Interviewer: A tyrosine juts from a helix in the middle of this site, on a phage tail protein from Alphaproteobacteria.

The target sequence is: MTETATLRARLRALETAKYALLAGEAVASVSHDGKSVSYSRGDLAAINAGIAEIKAQLGMGRRRAVGVRFG

The starting minibinder, 82 residues long, is: SPLMLAAIAFLKRVIKKRGSKKEKHEAVDAIRDVMEDAGEDVSGVEPLLKEFEKLVDQGETATEEEVSILTKIIDEMKAAAQ

Folding the sequences together gives this model.
């Protein structure tokens, strides 16, 4: 499995958990790569941070107006 | 897709509770996340999403129109899942 495919699968799992919790579930259980991970509403900040980090790694970050710097 | 089902459940909750402008934008984000994940399978949602964003950005709470568009978005996503 490519690194991009791994990141996309993780993104899908986090987004699934996020929206299940926002829909009113007390616990969101998602399966990823044969593992089951449970999230609660207390996890939403961490879920959002993980989503943002994965999207940045995939080049899907919100607003691309920030200048690009190569180092 | 589990992501699509979760997003639909969230959209339905926003519709039912007559969500705030912030919650309506969160619904847009959920739909865009589904579109990014599913790609071409749900591309038909884009025109409906743009219409919804336009209504939300206008600031007028035309709840019946917003409910109608969100319902159409849900129906389109469900059709794509088949």
């Amino acid at each position: 499995m490519t690194e991009t495919a791994t990141l996309r699968a993780r993104l899908r799992a986090l987004e699934t958990a996020k929206y299940a919790l926002l829909a009113g579930e007390a616990v969101a259980s998602v399966s990823h790569d044969g593992k089951s991970v449970s999230y609660s509403r207390g996890d939403l900040a961490a879920i959002n941070a993980g989503i943002a980090e994965i999207k940045a790694q995939l080049g899907m970050g919100r607003r691309r107006a920030v200048g690009v710097r190569f180092g | 897709s589990p992501l699509m089902l979760a997003a639909i459940a969230f959209l339905k909750r926003v519709i039912k509770k007559r969500g705030s402008k912030k919650e309506k934008h969160e619904a847009v984000d959920a739909i865009r996340d589904v579109m990014e994940d599913a790609g071409e399978d749900v591309s038909g949602v884009e025109p409906l999403l743009k219409e919804f964003e336009k209504l939300v950005d206008q600031g007028e709470t035309a709840t019946e129109e917003e409910v109608s568009i969100l319902t159409k978005i849900i129906d389109e996503m469900k059709a794509a899942a088949q």

How does the binder meet that tyrosine?

Designer: It surrounds the target's Tyr19 with Leu3, Ala6 and Phe10 from its first helix, and Ala30 and Asp33 from its second. All structures and outcomes here are a model's predictions, presumably reasonable but unmeasured.

Interviewer: Each step edits the parent, the best binder so far. Would swapping it for a variant with phenylalanine 10 to lysine and aspartate 33 to glutamate improve predicted binding?

Designer: Phe10 rests against target Tyr19, Leu22 and Ala23, while Asp33 hydrogen-bonds to Tyr19 and pairs with target Lys55. No, it's a large setback, with no reliable pose. Lysine probably suits that nonpolar patch poorly, though either edit could be responsible.

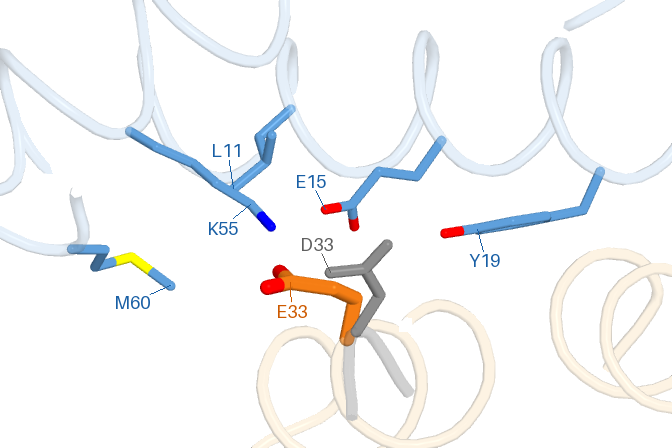
Aspartate 33 to glutamate, overlaid on the parent's pose, with the old side chain gray, the new orange, and target residues including Tyr19 and Lys55 blue. Only one of the repeated predictions is pictured each time, with dashes for its possible hydrogen bonds; a bond that most other predictions lack is treated as absent in the text.

Interviewer: Do leucine 3 to arginine and alanine 30 to valine represent an improvement?

Designer: Leu3 touches target Arg12, Glu15 and Tyr19, and Ala30 touches Tyr19. No, the prediction is a regression. Arg3 gains a salt bridge to Glu15, but binder Ala6 and Asp33 lose packing, suggesting that added bulk disturbs the fit.

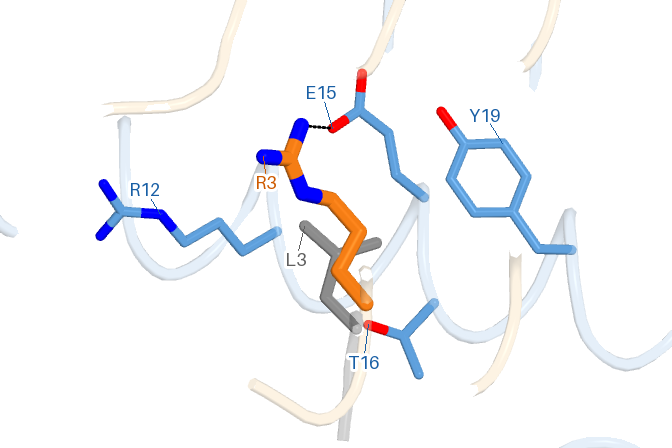
Leucine 3 to arginine, beside target Arg12, Glu15 and Tyr19.

Interviewer: Classify alanine 6 to isoleucine with glutamate 36 to leucine: enhancing, neutral or detrimental?

Designer: Ala6 nestles against target Thr16, Tyr19 and Ala20, and Glu36, on the second helix, meets target Met60. Strongly detrimental, as modelled. No dependable pose emerges, perhaps because branched isoleucine overfills alanine's space.

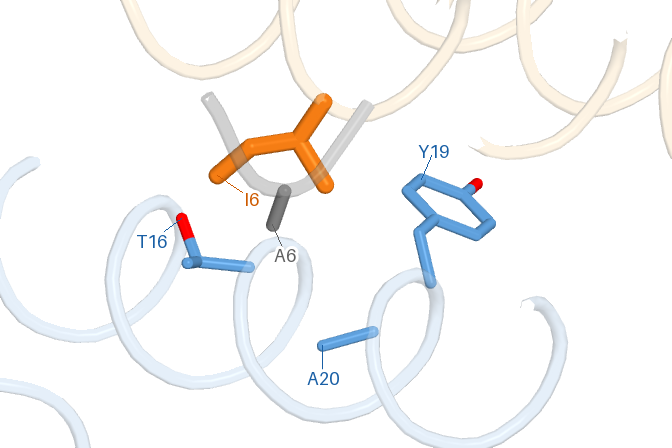
Alanine 6 to isoleucine, beside target Thr16, Tyr19 and Ala20.

Interviewer: Do aspartate 29 to tryptophan and glutamate 64 to proline reduce binding?

Designer: Asp29, on the second helix, grazes target Tyr19; Glu64, on the fourth, has no lasting contact. No, predicted binding increases, and this becomes the parent. Trp29's backbone hydrogen-bonds to Tyr19, and binder Glu26 now engages target Lys18 and Leu22, though Leu3 loses target Arg12. The second helix may sit better, through either edit.

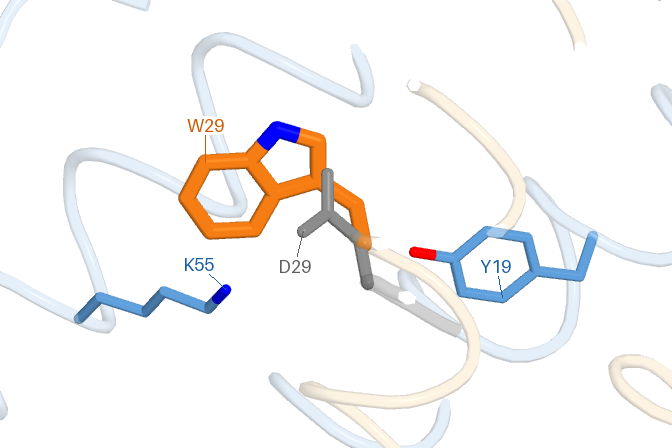
Aspartate 29 to tryptophan, beside target Tyr19 and Lys55.

Interviewer: Briefly: arginine 13 to tyrosine, alanine 30 to serine, and binding?

Designer: Arg13, on the first helix, hydrogen-bonds to target Ala23's backbone, and Ala30 lies against Tyr19. They greatly impair predicted binding. Tyr13 loses that bond, and although Ser30 bonds to Tyr19, binder Glu26 loses both partners. The helices may be nudged out of place.

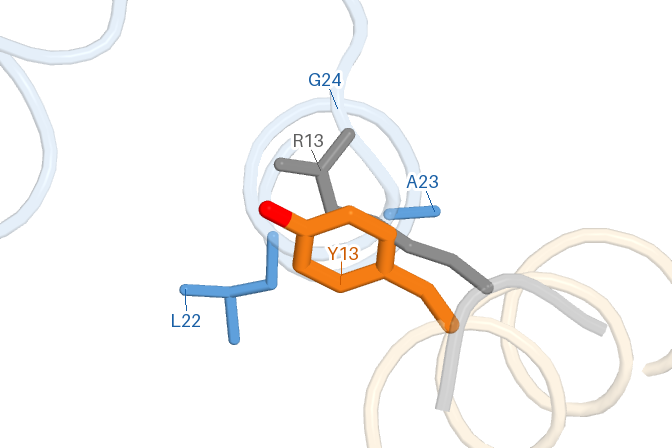
Arginine 13 to tyrosine, beside target Leu22, Ala23 and Gly24.

Interviewer: Would adopting proline 2 to serine and methionine 77 to leucine improve our hit?

Designer: Pro2, early in the first helix, brushes target Thr16; Met77, on the fourth, makes no consistent contact. Yes, an improvement is predicted, and both edits carry forward. Ser2 and Leu77 add no contacts, but Leu3 regains target Arg12. The contacts explain little beyond that.

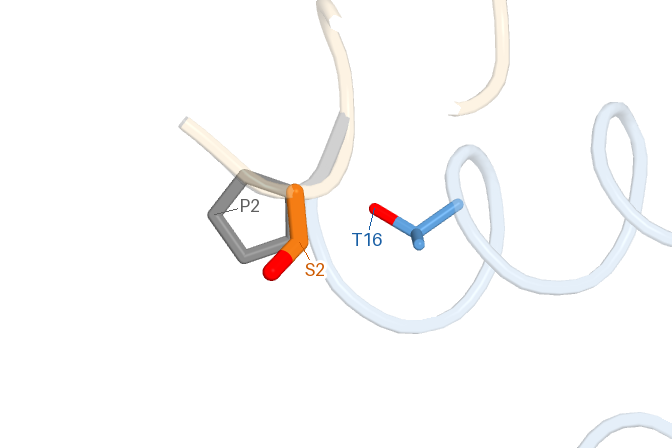
Proline 2 to serine, beside target Thr16.

Interviewer: Are phenylalanine 10 to leucine and glutamate 26 to glutamine an improvement?

Designer: Phe10 covers the nonpolar patch, and Glu26 forms a salt bridge with target Lys18. No, it's a large computed regression. Leu10 reaches the same residues, but the bridge disappears and Ala6 loses target Ala20. Leucine may cover the patch less fully than a ring.

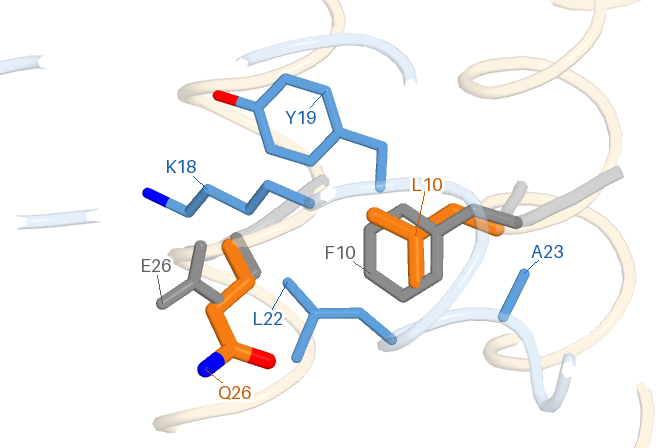
Phenylalanine 10 to leucine and glutamate 26 to glutamine, beside target Lys18, Tyr19 and Leu22.

Interviewer: How would you classify leucine 3 to asparagine with glutamate 26 to leucine?

Designer: Leu3 lies across target Arg12, Glu15 and Tyr19, while Glu26 meets target Lys18 and Leu22. Very detrimental in the prediction, with no trustworthy pose. Plausibly, asparagine sacrifices nonpolar packing while leucine sacrifices charge pairing.

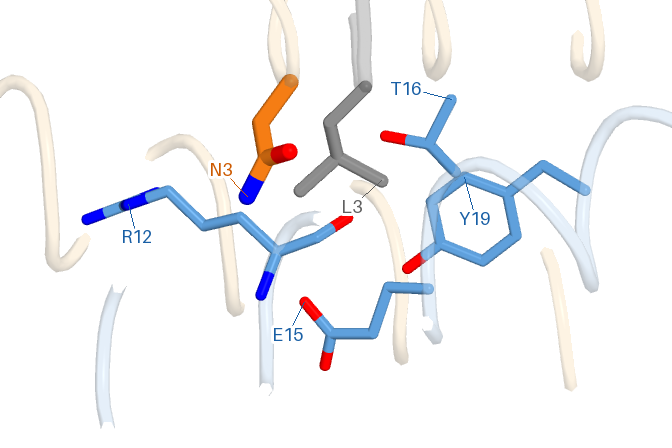
Leucine 3 to asparagine, beside target Arg12, Glu15 and Tyr19.

Interviewer: Do alanine 6 to glutamate and glutamate 36 to leucine reduce binding?

Designer: Ala6 faces the target helix, and Glu36 in this parent pairs with target Arg8. Yes, expected binding falls sharply, and the pose is uncertain. Burying a charge at position 6 could be costly, but Leu36 also accompanies the earlier isoleucine, so it remains a suspect.

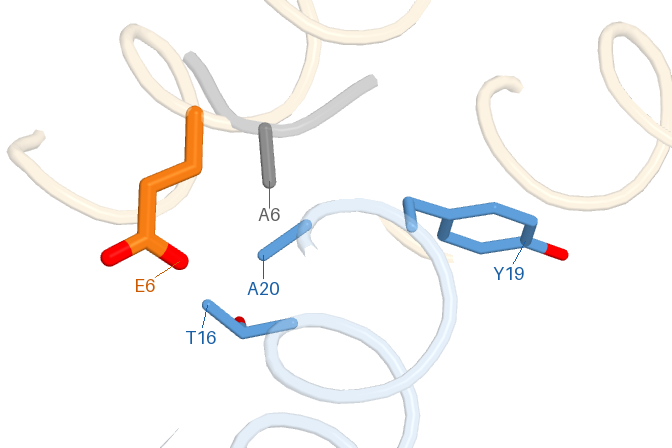
Alanine 6 to glutamate, overlaid on the parent's pose, beside target Thr16, Tyr19 and Ala20.

Interviewer: In brief, what about serine 2 to glycine with glutamate 26 to arginine?

Designer: Ser2 skims target Thr16, and Glu26 pairs with target Lys18. Modelled binding suffers badly, leaving no convincing pose. Arginine may repel Lys18, and glycine may fray the helix.

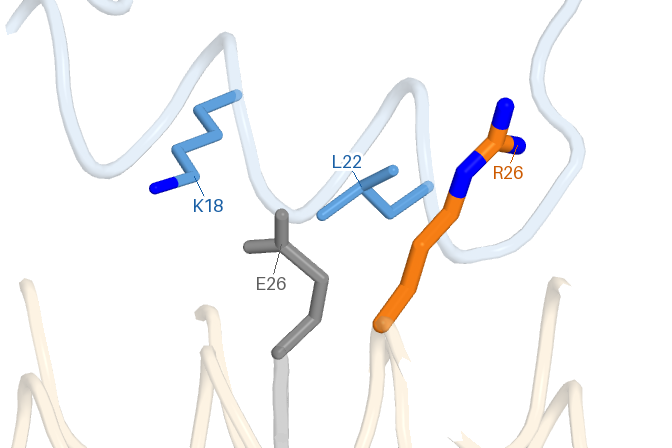
Glutamate 26 to arginine, beside target Lys18 and Leu22.

Interviewer: Would a variant with phenylalanine 10 to tyrosine and glutamate 36 to methionine improve on the parent?

Designer: Phe10 covers target Tyr19, Leu22 and Ala23; Glu36 reaches target Arg8 and Met60. No, a major setback is predicted. The binder shifts, Tyr10 loses Ala23, and Met36 finds no stable partner. Both the added hydroxyl and the missing charge could contribute.

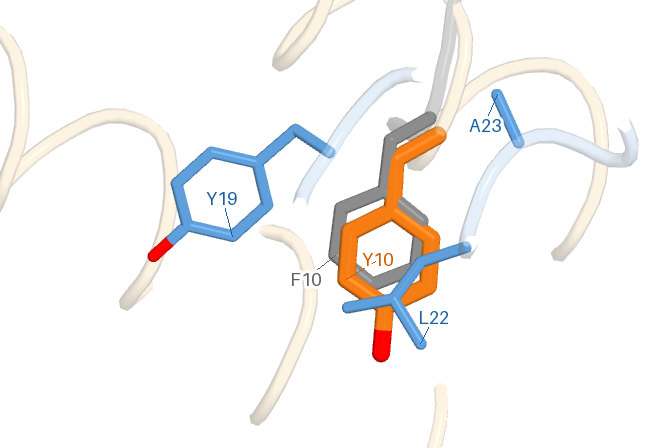
Phenylalanine 10 to tyrosine, beside target Tyr19 and Leu22.

Interviewer: Do leucine 3 to valine and alanine 6 to leucine improve binding?

Designer: Leu3 and Ala6 both meet target Thr16 and Tyr19. No, it's a steep predicted regression. Val3 loses target Arg12 and Thr16. Leu6 keeps alanine's partners, but binder Phe10, Trp29 and Ala30 lose interactions with Tyr19, as though leucine wedges them away.

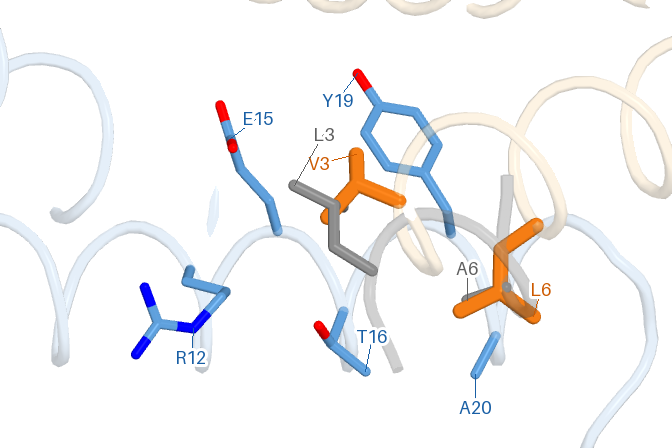
Leucine 3 to valine and alanine 6 to leucine, beside target Arg12, Thr16 and Tyr19.

Interviewer: Phenylalanine 10 to tryptophan with glutamate 26 to lysine: enhancing, neutral or detrimental?

Designer: Both original residues touch target Leu22, and Glu26 attracts target Lys18. Severely detrimental, as computed, without a credible pose. Placing another positive charge by Lys18 probably hurts, and the larger ring may too.

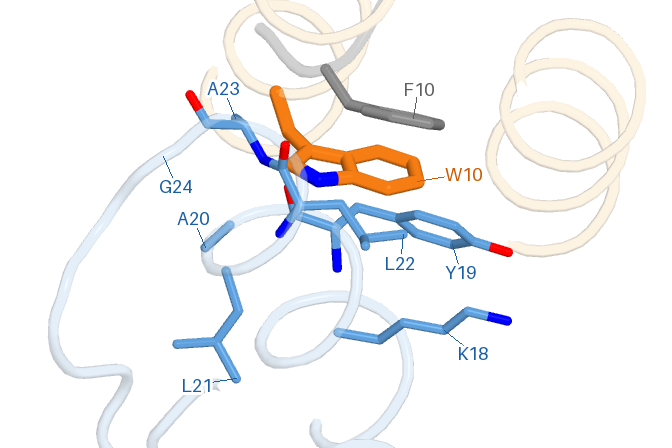
Phenylalanine 10 to tryptophan, overlaid on the parent's pose, beside target Tyr19, Leu22 and Ala23.

Interviewer: Do alanine 7 to serine and phenylalanine 10 to tryptophan reduce binding?

Designer: Ala7 only brushes target Tyr19, beside Phe10's patch. Yes, predicted binding drops, though less drastically. Ser7 and Trp10 keep the same partners, so contacts don't explain the loss.

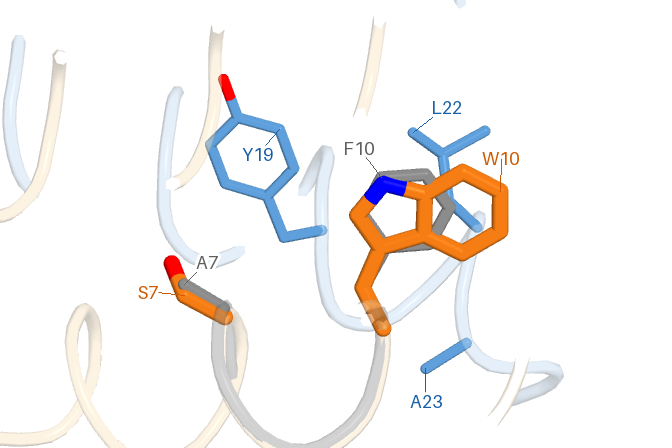
Phenylalanine 10 to tryptophan and alanine 7 to serine, beside target Tyr19, Leu22 and Ala23.

Interviewer: Briefly: alanine 6 to glycine with arginine 13 to methionine?

Designer: Ala6 fits against target Thr16, Tyr19 and Ala20, and Arg13 against target Ala23. Expected binding is much impaired. Met13 retains Ala23, but Gly6 scarcely reaches Tyr19, and binder Trp29 loses its hydrogen bond. Alanine's methyl probably fills space and steadies the helix.

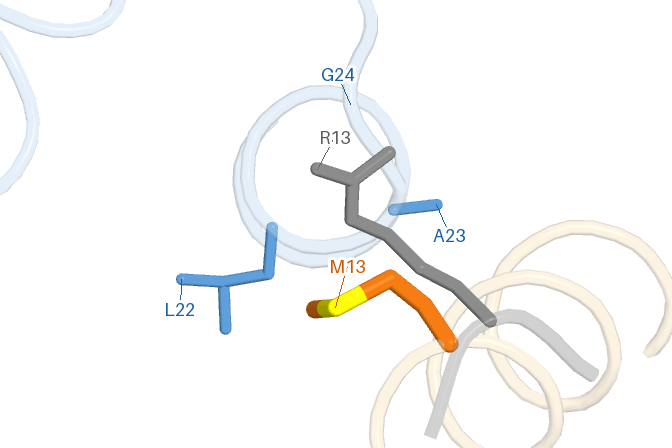
Arginine 13 to methionine, beside target Leu22, Ala23 and Gly24.

Interviewer: Would taking phenylalanine 10 to leucine and glutamate 26 to tyrosine improve our hit?

Designer: Phe10 and Glu26 share target Leu22, with Glu26 also bridging to target Lys18. No, it's a predicted setback. Both replacements keep their packing, and binder Trp29 now leans on Tyr19, but salt bridges to target Lys18 and Arg8 vanish. The extra packing may only partly compensate.

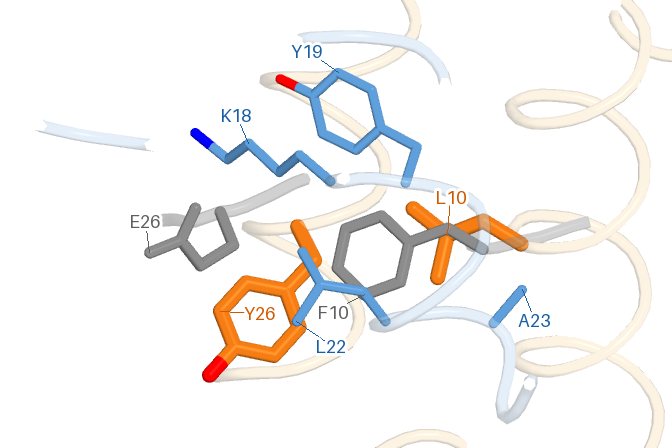
Phenylalanine 10 to leucine and glutamate 26 to tyrosine, beside target Lys18, Tyr19 and Leu22.

Interviewer: Do glutamate 26 to glutamine and tryptophan 29 to aspartate represent an improvement?

Designer: Glu26 pairs with target Lys18, and Trp29's backbone bonds to Tyr19. No, predicted binding is about the same, and the parent stays. Gln26 loses the bridge but keeps target Leu22, and Asp29 keeps the backbone bond. Unless these edits offset each other, neither bridge nor tryptophan seems essential, which implicates Leu10 in the earlier pairing with Gln26.

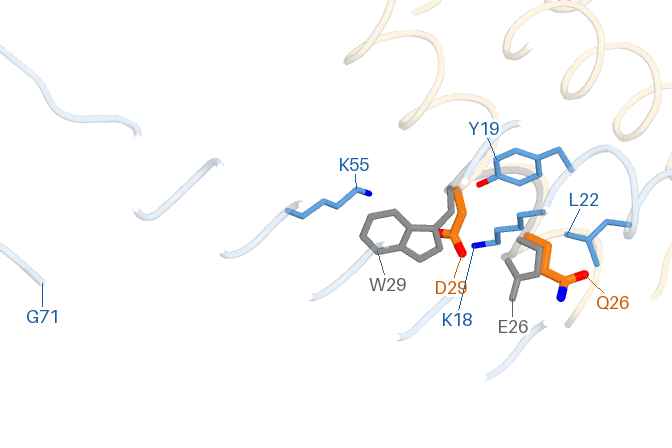
Glutamate 26 to glutamine and tryptophan 29 to aspartate, beside target Lys18, Tyr19, Leu22 and Lys55.

Interviewer: Which design is best overall?

Designer: The one carrying proline 2 to serine, aspartate 29 to tryptophan, glutamate 64 to proline and methionine 77 to leucine. It is predicted to bind far better than the start, with a confidently modelled interface.

Its sequence is: SSLMLAAIAFLKRVIKKRGSKKEKHEAVWAIRDVMEDAGEDVSGVEPLLKEFEKLVDQGETATPEEVSILTKIIDELKAAAQ

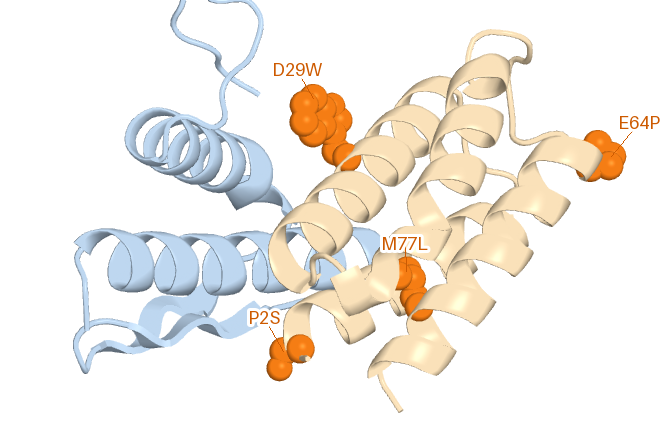
The final complex, with the target pale blue, the binder pale orange, and side chains that differ from the start as orange spheres.

Interviewer: What does this target want from a binder?

Designer: The predictions favor a close fit around the target's Tyr19: leucine at binder position 3, phenylalanine at 10, small alanines at 6 and 30, and hydrogen bonds from Asp33 and the backbone at 29 and 30. At the rim, they favor keeping Arg13 against target Ala23, and acidic residues at 26, 33, 36 and 37 opposite target Lys18, Lys55, Arg8 and Arg12, respectively, though glutamine may serve at 26.

They disfavor resizing Ala6, replacing Leu3 or Phe10, a positive charge at 26, and nonpolar residues at 36. Because the edits come in pairs, each of these preferences remains an inference.